Side-chain changes in a nanobody designed against a Flavobacteriales receiver domain

This site on the Cyclic-phosphate processing Receiver domain-containing protein from Flavobacteriales mixes aromatic and aliphatic side chains with histidines and charged groups, next to the edge of a strand. A binder has to cover the nonpolar surface without leaving the polar groups buried and unpaired. All structures and binding effects described here are predictions, not measurements, and may be mistaken.

Target sequence: MELTKRLLFLDDIRYPIEAYHYTKQDIFLRKEWHIVRNYEQFVNRIMEKGLPEMISFDHDLADVHYLKPNADEYTEKTGYDCAKWLIEYCMDNYLDVPKFYCHSMNPVGKKNILSLLENFKQL

Starting nanobody (VHH): QLQLVETGGGLVKPGGSLRLSCVVSGFTSDVEAEAWVRQAPGKELEWVSDIRLDGGTKYYADSVKGRFTISTDNAKNTLYLQMSSLKPEDTAVYYCARFVLEDGILTLYWGQGTQVTVSS

The predicted pose of the binder on its target:
């Protein structure tokens, strides 16, 4: 029996305390959070450790620096891509998606992630 | 073993000042942030202030902005909260907290708290 429940925080730079500052959700003050910074880490963590109890998503994972080279030839995956992968993983393994939240300050990205996950949850 | 000990609390009149200290033993190099949190009698926890150790970025709750200052002394492994223009509403137990990252797991550690009482 697992006595410790895993919480997964997807964000390229922030920690849960920073999400608490603007969301005011007490979940971000929980004792232990697993941190993943990009799509690859998100996928690998779930494949290695299984589904967490809850995932909190950010949308923007790579586009925080104007000093980086132009990304015309290469596109970083977003939190939406992580949500799409999660749904496929859950479908392929006959699992329900875990509890989810979106702490993104990008309102369009947040709406898209939540709509995607809510639509799957209703199936 | 990581331990956090708060000191500097006490009784002070309105308008007064106090400086809280949090000394950490069992320090690790993977500290990401430190914070002050308070709980007034019968009230929910209130996040007062925090500081990121990698860049020194600071946060203050609206209720304390301009009156409280968070700071660190890296050499002494000590977190401070300078409180000025204290009000009766600041009466609470003040806790320090430390965020430690190891192997992709962020863990929050708390101290035992120190009482601050602001009263005439």
């Amino acid at each position: 029996m697992e006595l410790t429940k895993r919480l997964l925080f997807l964000d390229d730079i922030r920690y849960p305390i920073e999400a608490y500052h603007y969301t005011k959700q007490d979940i971000f003050l929980r004792k232990e959070w697993h941190i993943v910074r990009n799509y690859e880490q998100f996928v690998n963590r779930i494949m290695e450790k299984g589904l967490p109890e809850m995932i909190s998503f950010d949308h923007d994972l790579a586009d925080v620096h104007y000093l980086k080279p132009n990304a015309d030839e290469y596109t970083e995956k977003t939190g939406y891509d992580c949500a799409k992968w999660l749904i496929e993983y859950c479908m392929d393994n006959y699992l329900d998606v875990p509890k989810f939240y979106c702490h993104s300050m990008n309102p369009v990205g947040k709406k898209n992630i939540l709509s995607l996950l809510e639509n799957f949850k209703q199936l | 073993q990581l331990q956090l000990v708060e000191t500097g609390g006490g009784l002070v009149k309105p308008g007064g000042s106090l400086r809280l200290s949090c000394v950490v033993s069992g320090f690790t190099s993977d500290v990401e942030a430190e914070a002050w949190v308070r709980q007034a009698p019968g009230k929910e926890l209130e996040w007062v202030s925090d500081i990121r150790l990698d860049g020194g970025t600071k946060y203050y709750a609206d209720s304390v902005k301009g009156r409280f200052t968070i700071s660190t002394d890296n050499a002494k492994n000590t977190l401070y909260l300078q409180m000025s223009s204290l009000k009766p509403e600041d009466t609470a137990v003040y806790y320090c907290a430390r965020f430690v990252l190891e192997d992709g797991i962020l863990t929050l550690y708390w101290g035992q708290g120190t009482q601050v009482t602001v009263s005439s």

Numbering is sequential along each chain and follows no antibody scheme. At the start, binder G104, L106 and L108 in CDR3 pair their backbones with those of target I35, W33 and K31. Binder W47, D50, R52, Y59 and F99 face the target's helical surface. Each variant is compared with the parent, the best design up to that point.

1. E32M with Y59L is strongly disfavored by the calculation. In the parent, binder E32 in CDR1 lies against target Y15 and hydrogen-bonds to it, while Y59 in CDR2 rests on target H21 and hydrogen-bonds to target K24. Neither new side chain is suited to such bonds, but the variant cannot be placed reliably on the target, so the cause is unresolved.

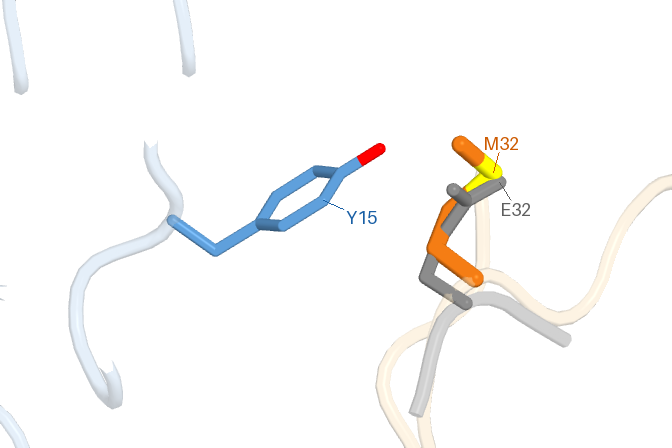
E32M beside target Y15, with the old side chain in gray, the new one in orange and the target in blue. These views use one predicted model apiece and draw its polar contacts as dashes; some don't hold up in repeat predictions, and the text doesn't count them.

2. Y59N with T107Y comes out far behind in the prediction. The changes remove the ring that covers target H21 and put a bulky one in CDR3, where threonine meets target K31. Either could disturb the fit, and no dependable model of the complex emerges to distinguish them.

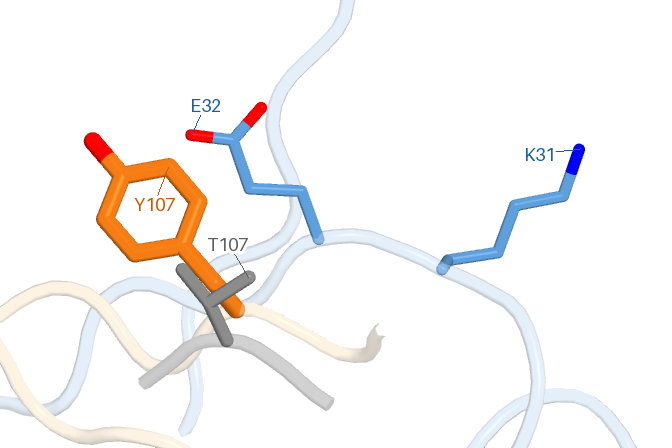
T107Y with target K31 and E32.

3. E32I with Y109F is a better predicted binder and becomes the parent. Binder I32 gives up the hydrogen bond to target Y15 but still lies against it, and residue 109 in CDR3 only grazes target K31 before and after. A nonpolar side chain may suit the tyrosine ring better than a carboxylate does, although this pair alone cannot assign the credit.

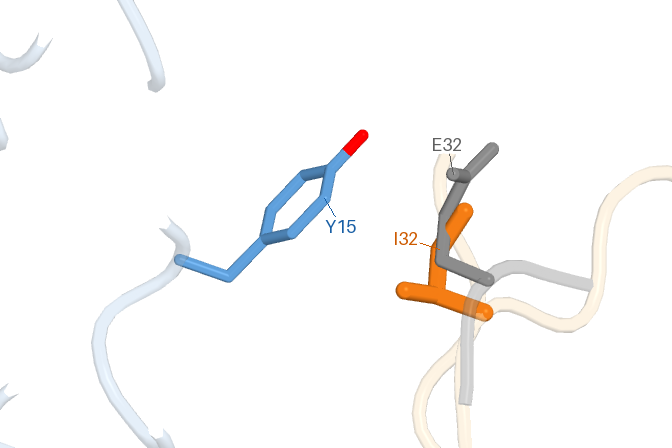
E32I with target Y15.

4. G104F with I105D, both in CDR3, comes out level with the parent and is not kept. Binder F104 retains the backbone pairing with target I35 and adds packing there. Where I105 lies against target E32 and H34, D105 hydrogen-bonds to that histidine and forms a salt bridge with target R6. These gains may be offset as binder L106 loses its packing against target Y15 and I35.

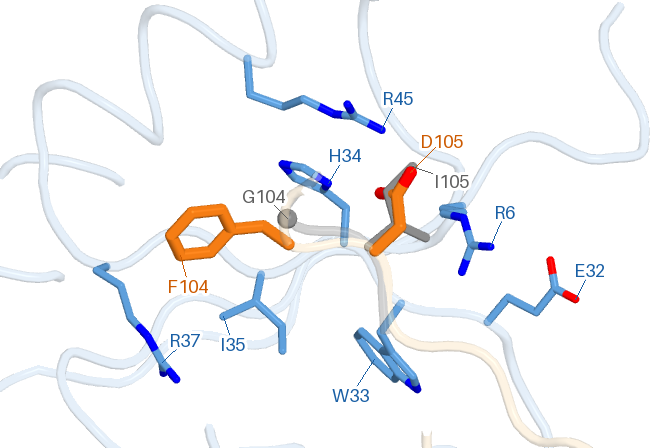
I105D and G104F among target residues including R6, E32, H34 and I35.

5. F99Y is neither favored nor disfavored, and the parent stands. Both rings sit against target I17 from this CDR3 position, and the added hydroxyl finds no hydrogen-bond partner on the target.

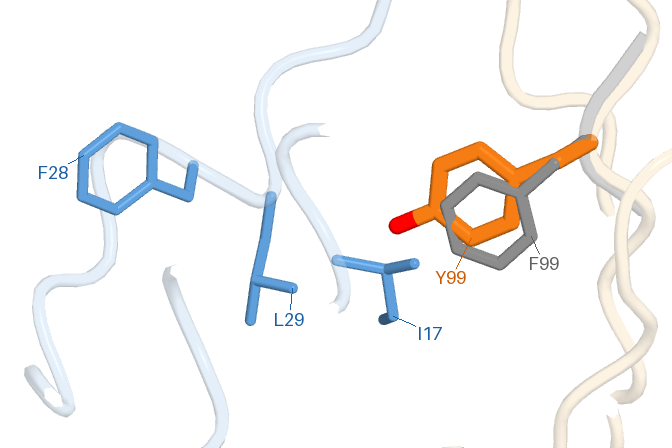
F99Y with target I17, F28 and L29.

6. I105S is a much poorer predicted binder. Serine hydrogen-bonds to target H34 but gives up isoleucine's packing against target E32 and H34. Further along CDR3, T107 and L108 lose their packing against target K31, and L108 also loses its backbone pairing there. The bulk of I105 therefore seems to help seat the whole segment.

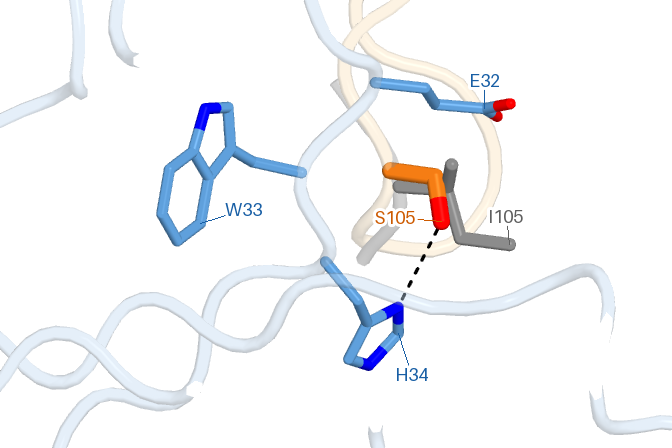
I105S with target E32, W33 and H34.

7. D50I falls far behind in the prediction. Binder D50 in CDR2 touches target I17 and hydrogen-bonds to target H21, whereas isoleucine only brushes I17. The likely cost is that the histidine loses a polar partner with no useful nonpolar contact in return.

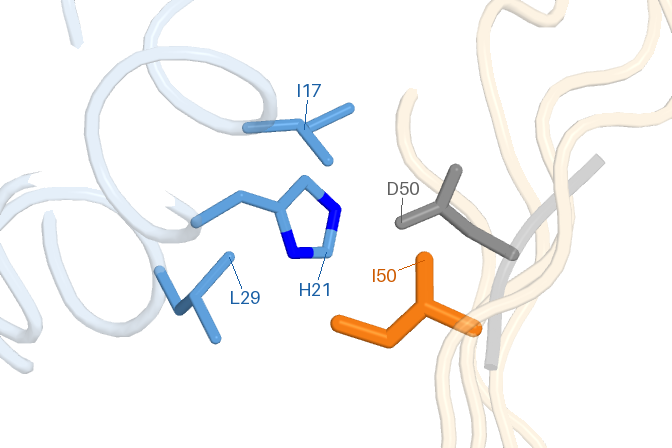
D50I with target I17, H21 and L29.

8. Y59N with F109M is disfavored by the calculation. Binder N59 still meets target H21, while M109 loses the faint contact with target K31. Elsewhere, binder R52 comes away from target Y15, and T107 from target K31. A smaller residue at 59 may support the interface less well, but the two changes are not separated.

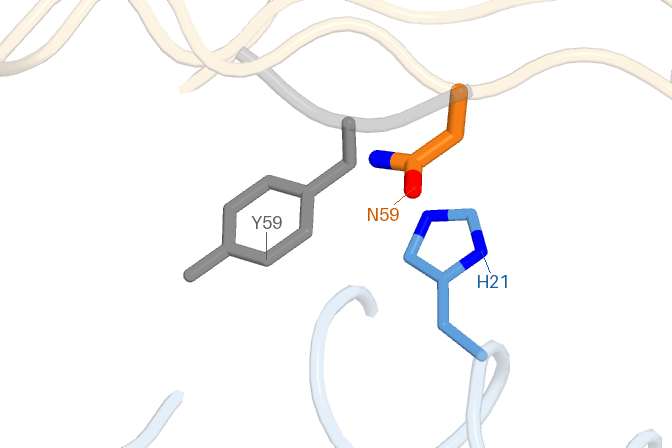
Y59N with target H21.

9. Y59S with L101I is a poorer predicted binder. Binder S59 still reaches target H21, and I101 in CDR3 keeps leucine's contact with target Y15. However, binder R52 and L106 both lose their packing against that tyrosine, and T107 leaves target K31. Either change could underlie this looser fit.

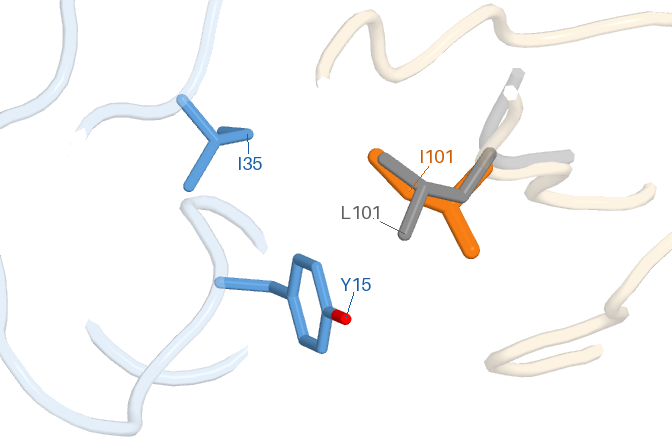
L101I with target Y15 and I35.

10. R52M with I105T leaves the prediction about the same and is not carried forward. In CDR2, M52 trades arginine's contact with target Y15 and salt bridge with target E18 for packing against target I17, E18 and H21. Binder T105 hydrogen-bonds to target R6 and H34, but L106 slips off target I35 and L108 loses its backbone pairing with target K31. A gain and a loss may be cancelling.

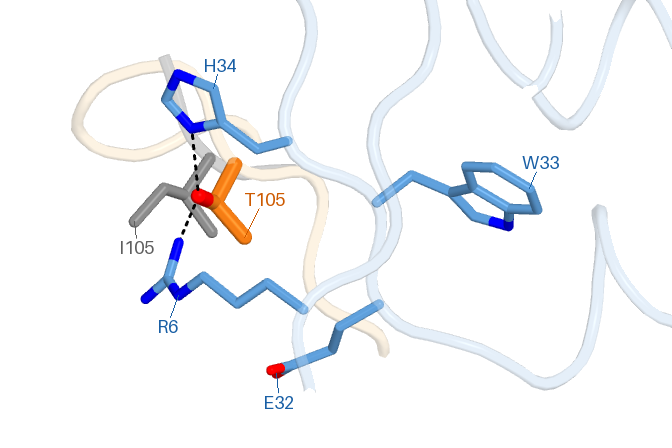
I105T with target R6, E32, W33 and H34.

11. R52M alone comes out ahead in the prediction and joins the parent. Methionine again spreads over target I17, E18 and H21, and binder D50 gains packing against that histidine. A flexible nonpolar chain fitted to the helix appears to be worth more than the salt bridge it replaces. The result also implies that I105T carries a cost in variant 10.

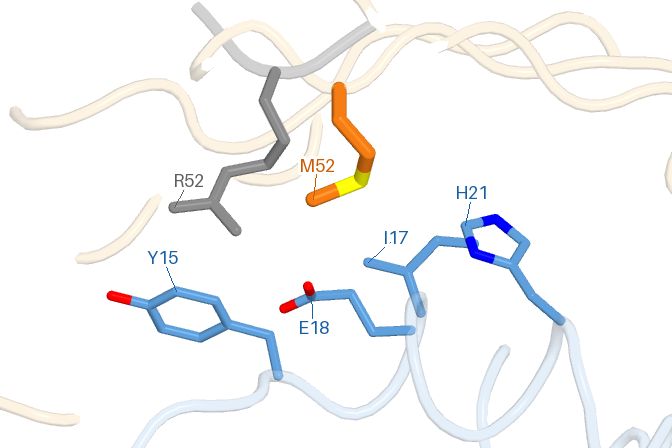
R52M with target Y15, I17, E18 and H21.

12. K58T makes no clear difference to the calculation and is not kept. Neither side chain at this CDR2 position holds a steady contact with the target. Binder W47 gains contact with target I17, without evident benefit.

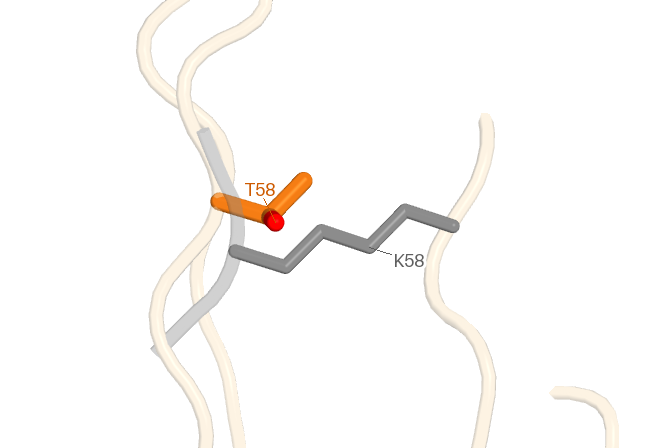
K58T, with no target residue near enough to draw.

13. F109Y is an equivalent predicted binder, so F109 stays. Neither ring engages the target consistently in this parent. Because restoring the original tyrosine costs nothing apparent, E32I is the probable source of the gain in variant 3.

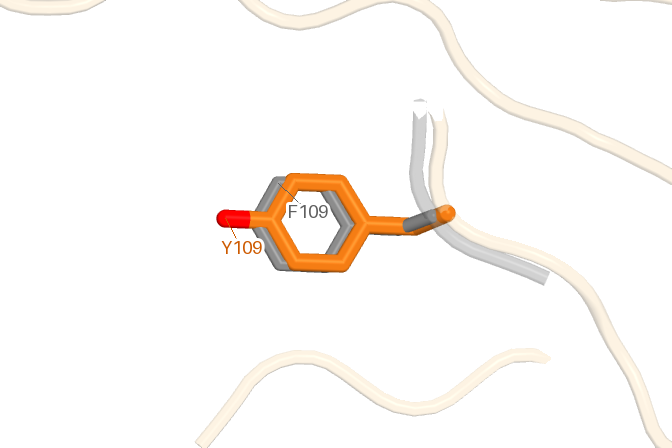
F109Y, with no target residue close by.

14. D30G comes out even with the parent, which is retained. This CDR1 position makes no lasting target contact with either residue. Binder M52 loses its contact with target H21, apparently at little cost.

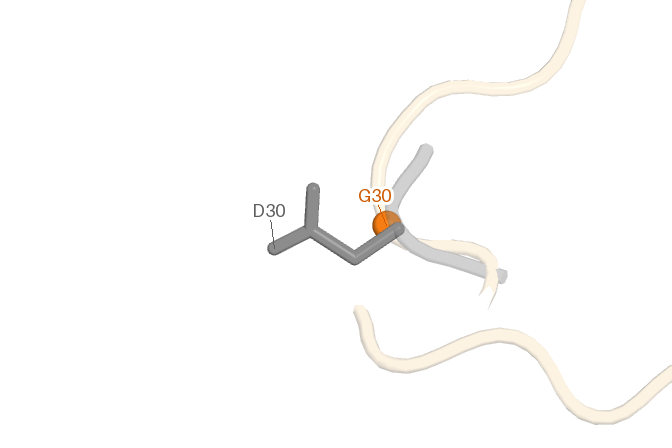
D30G, with no target residue in drawing range.

15. D30I with L53I is neutral in the prediction and is not adopted. Neither position, in CDR1 and CDR2 respectively, touches the target steadily before or after, so the isoleucines presumably have nothing on it to cover. Binder M52 again comes away from target H21.

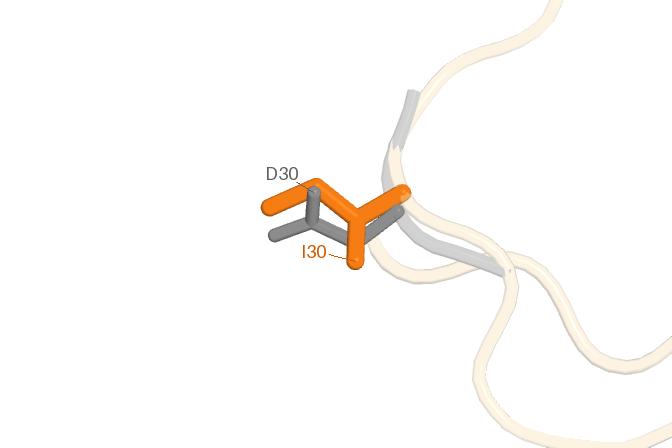
D30I, with no target residue near enough to show.

16. L108R is about as favorable in the calculation as the parent, which stays in place. Arginine keeps the backbone pairing and packing with target K31 and adds a hydrogen bond to the backbone of target L29. A second hydrogen bond to target K31 is lost, as is the contact of binder M52 with target H21, which may balance the gain.

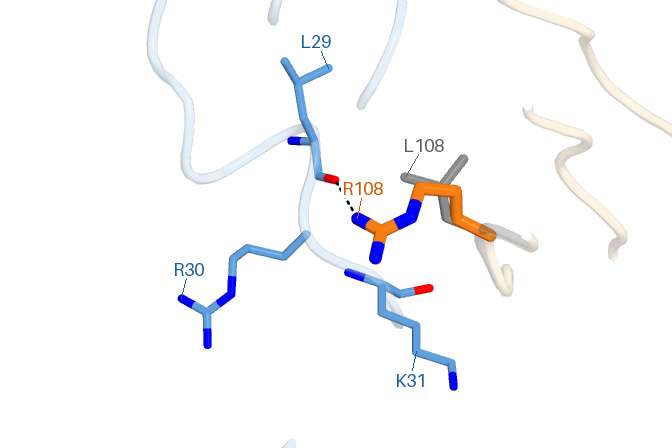
L108R with target L29, R30 and K31.

The best design is variant 11, which carries E32I, R52M and Y109F. It is a far better predicted binder than the starting nanobody, and its interface is modelled with confidence.

Final sequence: QLQLVETGGGLVKPGGSLRLSCVVSGFTSDVIAEAWVRQAPGKELEWVSDIMLDGGTKYYADSVKGRFTISTDNAKNTLYLQMSSLKPEDTAVYYCARFVLEDGILTLFWGQGTQVTVSS

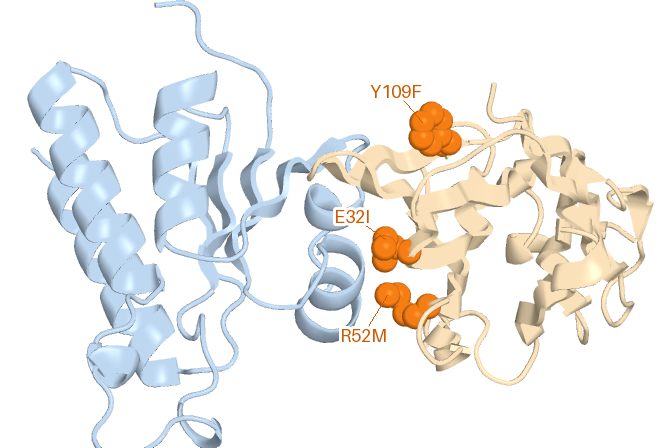
The final complex, with the target in pale blue, the binder in pale orange and the side chains changed by E32I, R52M and Y109F as orange spheres.

The predictions favor nonpolar side chains over target Y15 and the adjoining helix, with one polar anchor. Binder I32, L101 and L106 cover target Y15, F99 meets target I17, and framework W47 lies against target Y20 and L29. Methionine is preferred to arginine at binder position 52, while position 50 is best left as aspartate, the hydrogen-bond partner of target H21. Tyrosine is the safer choice at binder position 59, since every replacement comes out behind, though always alongside a second change.

Along the strand edge, the predictions favor keeping binder residues 104, 106 and 108 paired with the target backbone, supported by isoleucine at 105. Serine and probably threonine are to be avoided there despite their added hydrogen bonds, and aspartate only breaks even when combined with G104F. The changes tried at binder positions 30, 53 and 58, which lack steady target contacts, offer no predicted gain.